# Fitting a minibinder to a mixed surface on GSP14

This site on general stress protein 14 (GSP14) mixes greasy side chains with acidic and amide groups, across a helix and nearby loops. A binder has to cover the nonpolar surface while leaving the polar groups with either water or a suitable partner.

Target sequence: MNVLIINGHSAMETSKANKAILEEVKRLLPEVEISELQALYPNYQFDIVAEQAKLVKADVIVWQFPLNWYSVPALLKKWIDDVFAFGFAYDTAYQLEGKKLLLSFTTGAPEEAYQKCPISNFFYPHRQTANFTKMEFLDPVVSYAMHYEPNVMPKEALLAVQQKAKEHAARLVAQINKIS

Starting 75-residue minibinder: GLSPEEEKELKSALRFEAILAAFAAYAKAKEEGNEEDVKRIQEIVKELNTNRNLTPETLREFIEFLLRIVFPELF

Predicted starting complex, target first:
Amino acid sequence: MNVLIINGHSAMETSKANKAILEEVKRLLPEVEISELQALYPNYQFDIVAEQAKLVKADVIVWQFPLNWYSVPALLKKWIDDVFAFGFAYDTAYQLEGKKLLLSFTTGAPEEAYQKCPISNFFYPHRQTANFTKMEFLDPVVSYAMHYEPNVMPKEALLAVQQKAKEHAARLVAQINKIS
Amino acid sequence: GLSPEEEKELKSALRFEAILAAFAAYAKAKEEGNEEDVKRIQEIVKELNTNRNLTPETLREFIEFLLRIVFPELF
Repeated sequence: MNVLIINGHSAMETSKANKAILEEVKRLLPEVEISELQALYPNYQFDIVAEQAKLVKADVIVWQFPLNWYSVPALLKKWIDDVFAFGFAYDTAYQLEGKKLLLSFTTGAPEEAYQKCPISNFFYPHRQTANFTKMEFLDPVVSYAMHYEPNVMPKEALLAVQQKAKEHAARLVAQINKIS
Repeated sequence: GLSPEEEKELKSALRFEAILAAFAAYAKAKEEGNEEDVKRIQEIVKELNTNRNLTPETLREFIEFLLRIVFPELF
């Protein structure tokens, strides 16, 4: 089973949570392929052929990102817009048909911030993307309050974020392993 | 000739073959540093990703070009 992670975080060096999650996922799934969008495409100009080729090989596609304004970050959104093209993802061809889409994301805000609008309401645009492209949308993996500011917050806060990141990675891998 | 449904199925099959051949050819052209082939493959994929009206003739021409890159010993 081939797993592809699209790393949609645009500031990887300053995101302790996202980095820690992906480090642990690599440890738990050593064969995982990761498309490091910020490293590969800092100017938002994607190699469409390369990205589409990676997608076709995958059975499970994971979008890894921080929730930015209740959605995916701009880098990941642009990747979706450009890569999920007519004649590849929809219309005259559905090359993603039958693949699994799994959201793996973090929030800075604590879970209590989502009492008025539960987190599941923010899945719907991506669920509809999966429906339109004939992918199966899997239950997302979410971790809240994954914020750490160096030089402002104590080292104990970093250790807590790192532990939550390991737990997030374990949940992500468990979700992937249920597909087998 | 082909019925409208048979022609639609043929075009769909040729598009599927062309895109998979393009991915294989792209990997090889990139590995070999053949920038002319890289650009031509990108143009073919763009046509597949934007042009609803590609004919079976054009699709077969794409496939032949791409397969010559992947399996040059067969041509």

All structures and effects here are predicted, and none comes from a binding measurement. Each candidate carries substitutions in the binder and is compared with the baseline, the best design up to that point.

## The binder's loop and first helix

The first candidate is p.Arg52Ala, in a binder loop where arginine lies against the target's Phe86 and forms a salt bridge with its Asp91. By the model, it is less likely to bind. Alanine still touches Phe86 but cannot pair with Asp91, so the missing charge interaction is the probable cost.

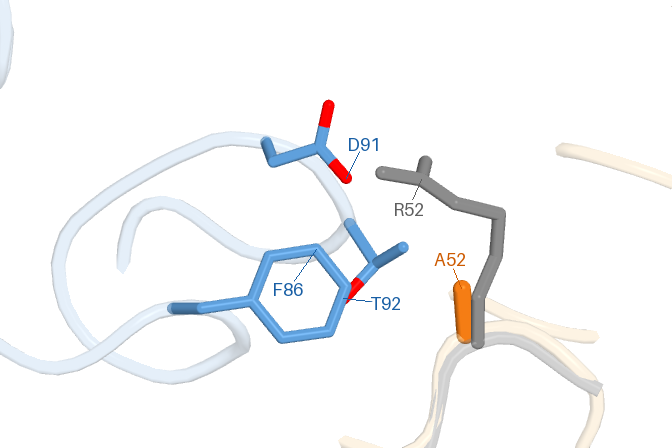
The p.Arg52Ala site with target Phe86, Asp91 and Thr92; close-ups show old side chains in gray, new ones in orange and target residues in blue. These views use one predicted model apiece and draw its polar contacts as dashes; the discussion ignores those that don't recur across predictions.

With p.Arg52Glu, the same partner of target Phe86 and Asp91 becomes acidic. Predicted binding is far less likely, and no reliable bound arrangement emerges. Beyond removing the salt bridge, glutamate would presumably repel Asp91.

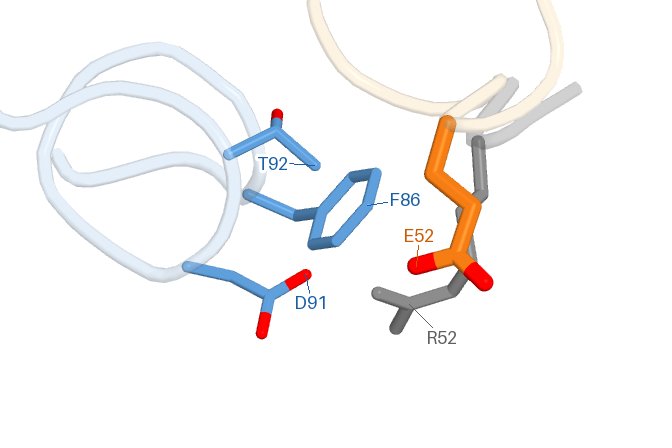
The p.Arg52Glu site with target Phe86, Asp91 and Thr92.

Next, p.Tyr26Leu accompanies p.Arg52Glu. Tyr26, in the binder's first helix, hydrogen-bonds to target Asp47 and rests on Asp47, Val49 and Ala50, while Arg52 pairs with Asp91. The model rates this candidate much less likely to bind and cannot place it with confidence. The glutamate does that by itself, so leucine's effect cannot be read here.

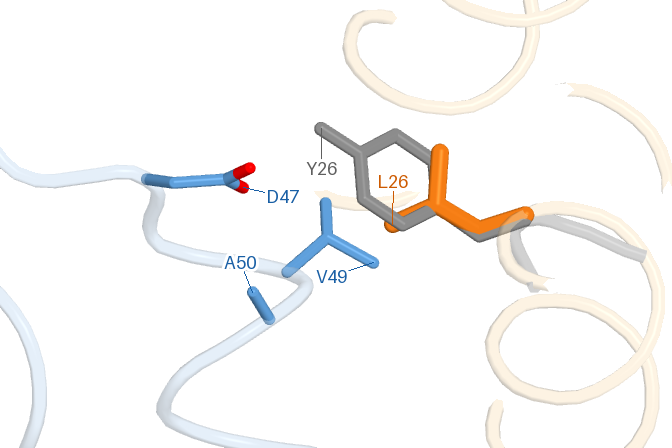
The p.Tyr26Leu site, laid onto the baseline pose, with target Asp47, Val49 and Ala50.

The substitution p.Tyr26Phe keeps the ring that covers target Val49 and Ala50 and removes the hydroxyl that bonds to Asp47. The modelled chance of binding falls steeply, and the pose becomes uncertain. Since only the hydroxyl differs, its hydrogen bond appears important, perhaps because Asp47 needs a polar partner when a ring screens it from water.

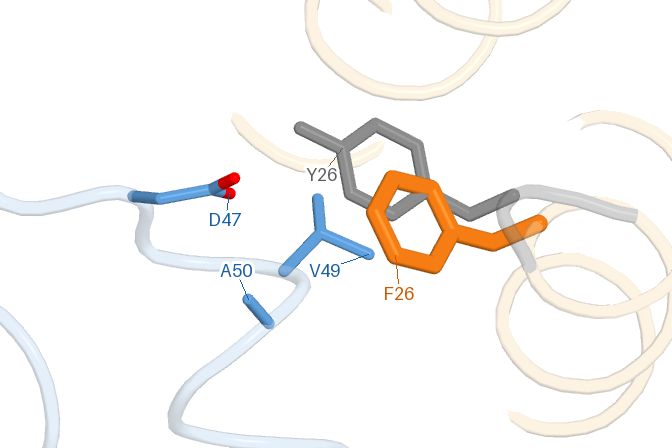
The p.Tyr26Phe site with target Asp47, Val49 and Ala50.

Another candidate combines p.Leu20Glu, at a first-helix residue that grazes target Val56, with p.Arg52Thr at the salt bridge to Asp91. It is less likely to bind, by the model. Glu20 finds no lasting contact, and Thr52 keeps only Phe86. Binder Arg15 now meets target Thr92, but binder Asn49 loses its hydrogen bond to target Gln52. The lost salt bridge could be enough to explain the result, though the substitutions cannot be separated.

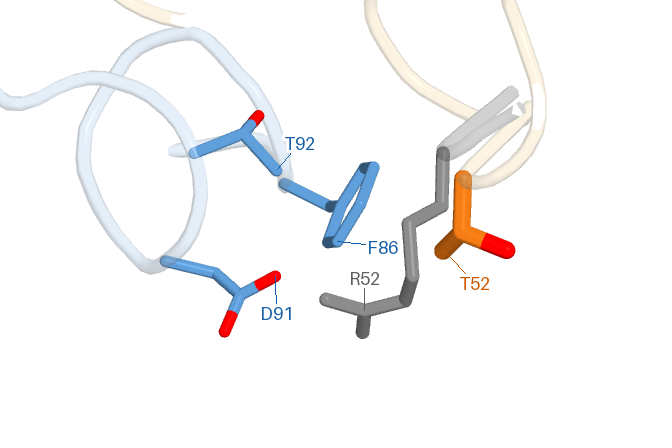
The p.Arg52Thr site with target Phe86, Asp91 and Thr92.

On its own, p.Tyr26Leu puts a branched hydrocarbon in place of the ring that meets target Asp47, Val49 and Ala50. Binding becomes much less likely in the model, which offers no trustworthy pose. Like phenylalanine, leucine cannot hydrogen-bond to Asp47, suggesting that hydrophobic bulk is not enough here.

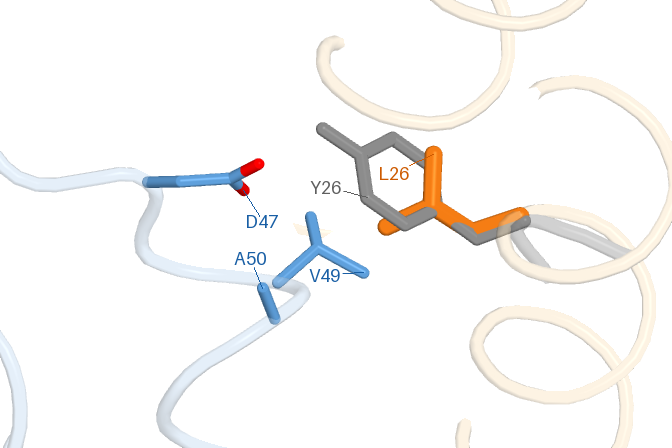
The p.Tyr26Leu site, overlaid on the baseline pose, with target Asp47, Val49 and Ala50.

In p.Tyr26Asp, a short acid replaces that same hydrogen-bond donor to target Asp47. The model finds this candidate less likely to bind. Asp26 touches target Val49 but brings a like charge near Asp47, and binder Phe23 slips off target Phe88. Repulsion and the lost hydrogen bond plausibly both contribute. The contacts do not explain why the penalty is milder than with phenylalanine or leucine.

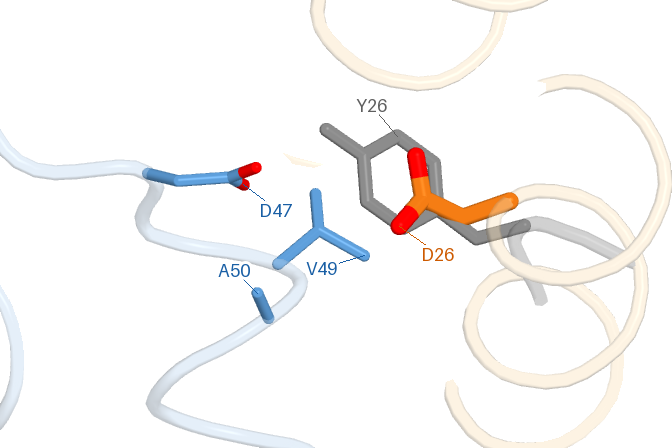
The p.Tyr26Asp site with target Asp47, Val49 and Ala50.

## The second helix and adjoining loop

The pair p.Asn49Leu and p.Arg52Tyr alters neighbouring polar contacts. Binder Asn49, in the second helix, hydrogen-bonds to target Gln52 and touches Ala85, while binder Arg52 meets Phe86 and Asp91. This candidate is predicted to be far less likely to bind, and its placement is unreliable. Leucine cannot make the hydrogen bond, nor tyrosine the salt bridge, so either loss could be responsible.

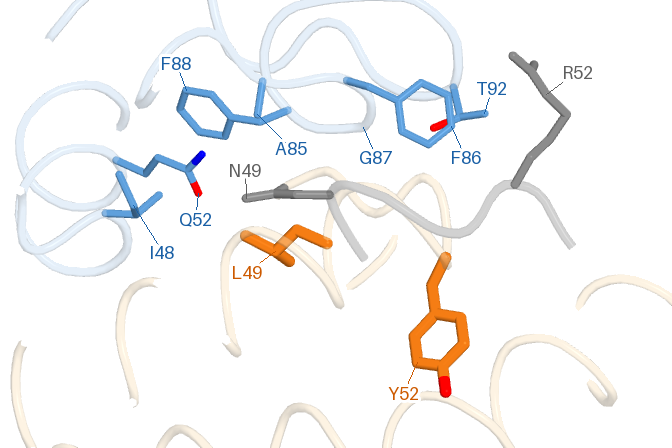
The p.Asn49Leu and p.Arg52Tyr sites, laid onto the baseline pose, with target Ile48, Gln52, Ala85, Phe86, Gly87, Phe88 and Thr92.

Within the loop, p.Asn51Leu changes a residue that only brushes target Phe86, and p.Arg52Asp changes the partner of Asp91. By the model, binding is far less likely. No convincing complex forms. An acid facing Asp91 echoes the glutamate result and is a likely cause, although Leu51 may contribute.

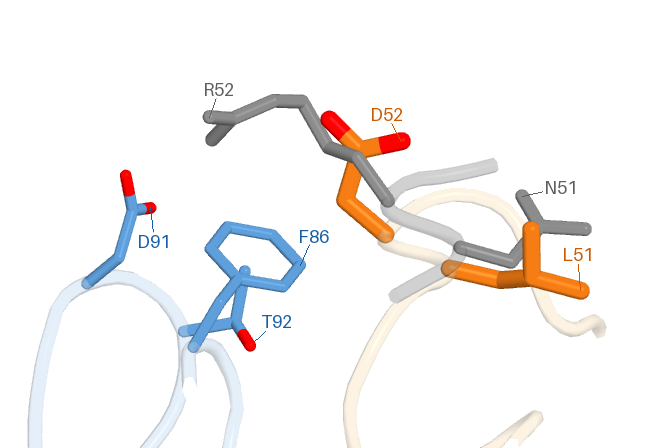
The p.Arg52Asp and p.Asn51Leu sites with target Phe86, Asp91 and Thr92.

Then p.Val45Trp enlarges a second-helix residue resting on target Val49, while p.Arg52Leu replaces the arginine on Phe86 and Asp91. The computed likelihood of binding drops sharply, leaving no dependable pose. Tryptophan may crowd a space that fits valine, but leucine also removes the salt bridge, so neither can be blamed alone.

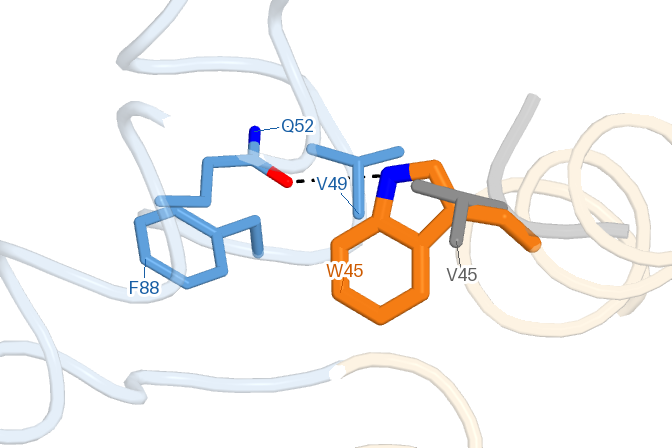
The p.Val45Trp site with target Val49, Gln52 and Phe88.

A further candidate joins p.Leu48Val, at a second-helix residue skimming target Phe86 and Gly87, to p.Arg52His at the Asp91 salt bridge. The model judges it much less likely to bind and settles on no clear arrangement. Histidine is shorter than arginine and mostly uncharged at neutral pH, which probably makes it a poor stand-in. Valine's share is unknown, and the starting design is still the baseline.

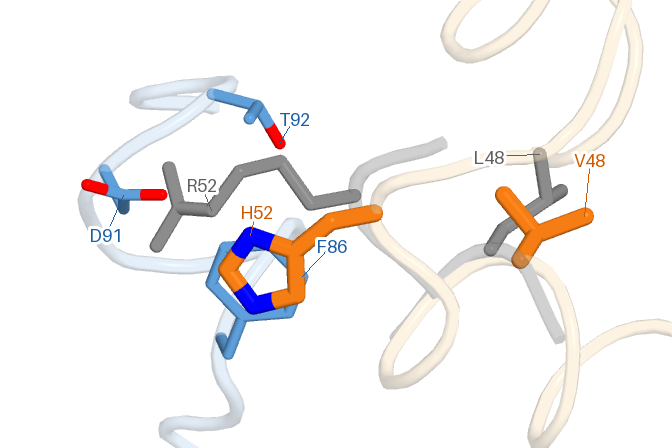
The p.Arg52His and p.Leu48Val sites with target Phe86, Asp91 and Thr92.

## Around the target's Gln95 and the binder's third helix

The substitution p.Ile19Ala shrinks a first-helix residue that lightly touches target Gln52 and Gln95. This candidate is more likely to bind, by the model, and becomes the baseline. Ala19 retains only a faint contact with Gln95, while binder Arg15 comes to rest on target Thr92. Removing bulk may let the helix settle against the target's loop, and alanine is also a good helix former.

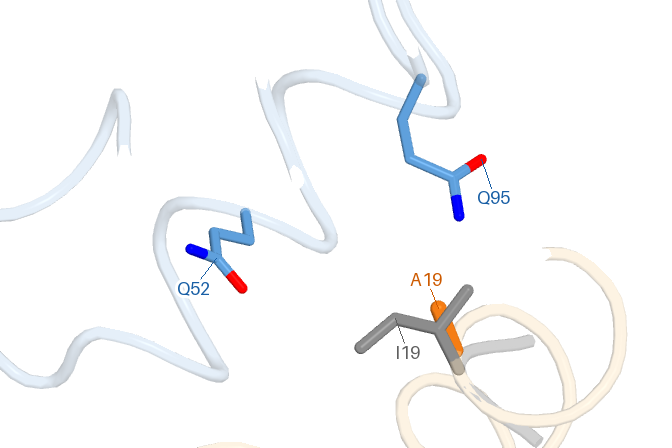
The p.Ile19Ala site with target Gln52 and Gln95.

On that background, p.Leu59Phe changes a third-helix residue with no lasting target contact. The predicted chance of binding rises, so the substitution is kept. Phe59 also stays clear of the target, yet binder Arg15 adds contact with target Gly87 and a hydrogen bond to Thr92. The effect looks indirect, possibly through packing within the binder, but the contacts do not reveal how.

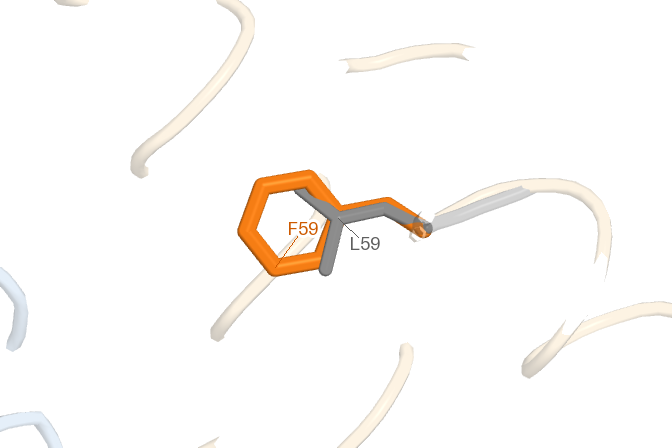
The p.Leu59Phe site, with no target residue near enough to draw.

Now p.Phe16Met and p.Asn51Asp are added together. Phe16, in the first helix, lies against target Gln95 with a backbone hydrogen bond to it, and Asn51 brushes Phe86. The model rates the pair more likely to bind, and both carry forward. Met16 keeps the Gln95 interactions and reaches target Ala93, binder Leu20 now sits against target Val56, and Asp51 still only grazes Phe86. Flexible methionine may follow the loop better than a rigid ring, though neither substitution is tested alone.

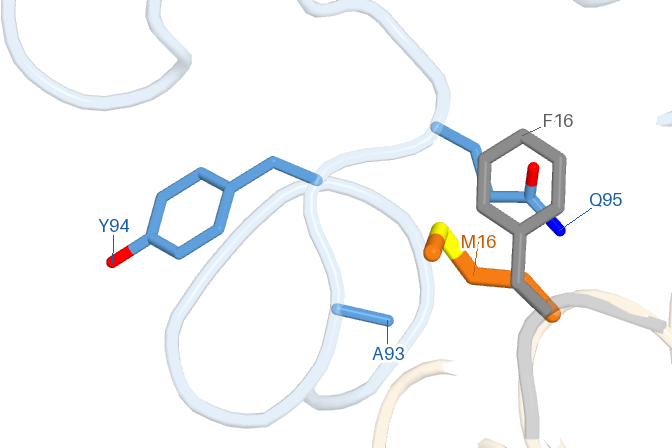
The p.Phe16Met site with target Ala93, Tyr94 and Gln95.

## Beside the target's Phe86 and Phe88

In this updated baseline, p.Arg52Val replaces the arginine that still contacts target Phe86 and Asp91. Binding is predicted to be far less likely. Valine keeps Phe86 but gives up the salt bridge. Binder Met16 also loses target Ala93 and the backbone hydrogen bond to Gln95, and binder Leu20 leaves Val56. These distant losses suggest that the arginine helps position the whole binder.

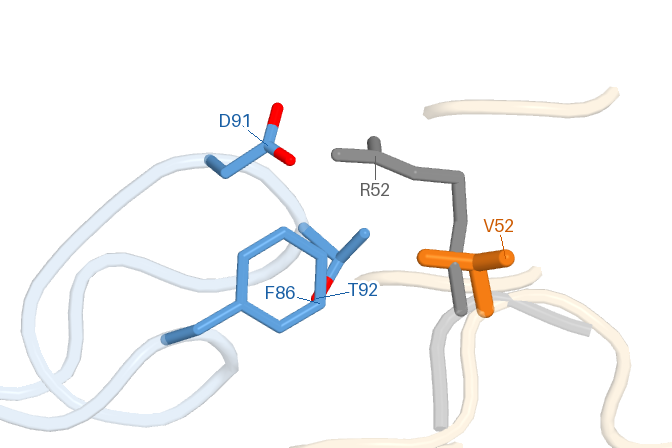
The p.Arg52Val site with target Phe86, Asp91 and Thr92.

With p.Asn49Tyr, a large ring replaces the binder amide that bonds to target Gln52 and touches Ala85. By the model, the candidate is much less likely to bind. Tyrosine still hydrogen-bonds to Gln52 and lies against target Gln52, Phe86, Gly87 and Phe88. However, binder Arg15 loses Gly87, and Met16 loses Ala93 and the backbone bond to Gln95. The ring may act as a wedge, gaining local contact while displacing the first helix.

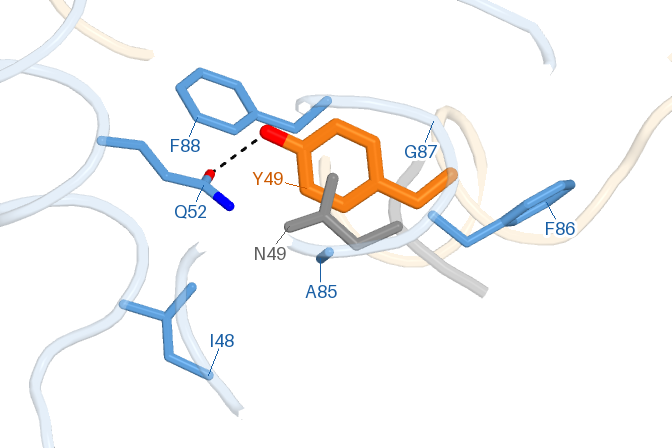
The p.Asn49Tyr site with target Ile48, Gln52, Ala85, Phe86, Gly87 and Phe88.

The substitution p.Phe23Leu trims the first-helix ring that spans target Val49, Gln52, Ala53, Val56 and Phe88. The model makes binding far less likely and yields no secure pose. Leucine is still hydrophobic, but it probably lacks the reach and flat face needed to cover this patch.

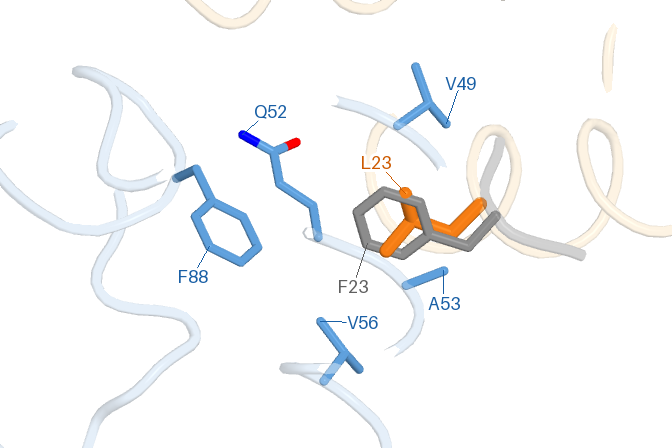
The p.Phe23Leu site with target Val49, Gln52, Ala53, Val56 and Phe88.

## What the site asks of a binder

The best design carries p.Phe16Met, p.Ile19Ala, p.Asn51Asp and p.Leu59Phe. By the model, it is far more likely to bind than the starting design, and its interface is predicted with confidence.

Final sequence: GLSPEEEKELKSALRMEAALAAFAAYAKAKEEGNEEDVKRIQEIVKELNTDRNLTPETFREFIEFLLRIVFPELF

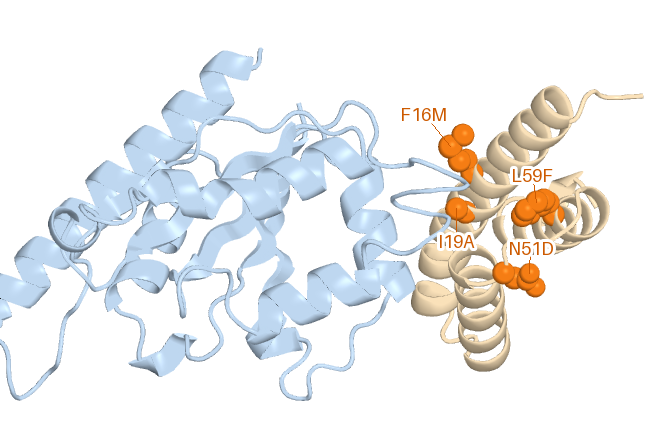
The final complex, with the target pale blue, the binder pale orange and side chains that differ from the start as orange spheres.

The predictions favor an aromatic centre with polar partners around it. Binder Phe23 covers the target's patch from Val49 to Val56 together with Phe88, flanked by binder Leu20 and Val45. At the target's acids, the preferred partners are binder Tyr26, with its hydroxyl on Asp47, and Arg52, with its positive charge on Asp91. Binder Lys30 also forms a salt bridge with Asp47, though it is never varied.

Compact side chains are favored near target Gln52, with alanine at binder position 19 and hydrogen-bonding asparagine at 49. Along the target's loop, binder Ser12 and Arg15 hydrogen-bond to Thr92, and Met16 lies on Ala93 and Gln95. Away from the interface, phenylalanine is preferred at binder position 59.

The predictions argue against acids facing the target's aspartates, purely nonpolar replacements for binder Tyr26 or Arg52, a smaller side chain at 23, and a bulky ring at 49 that gains contacts at its neighbours' expense.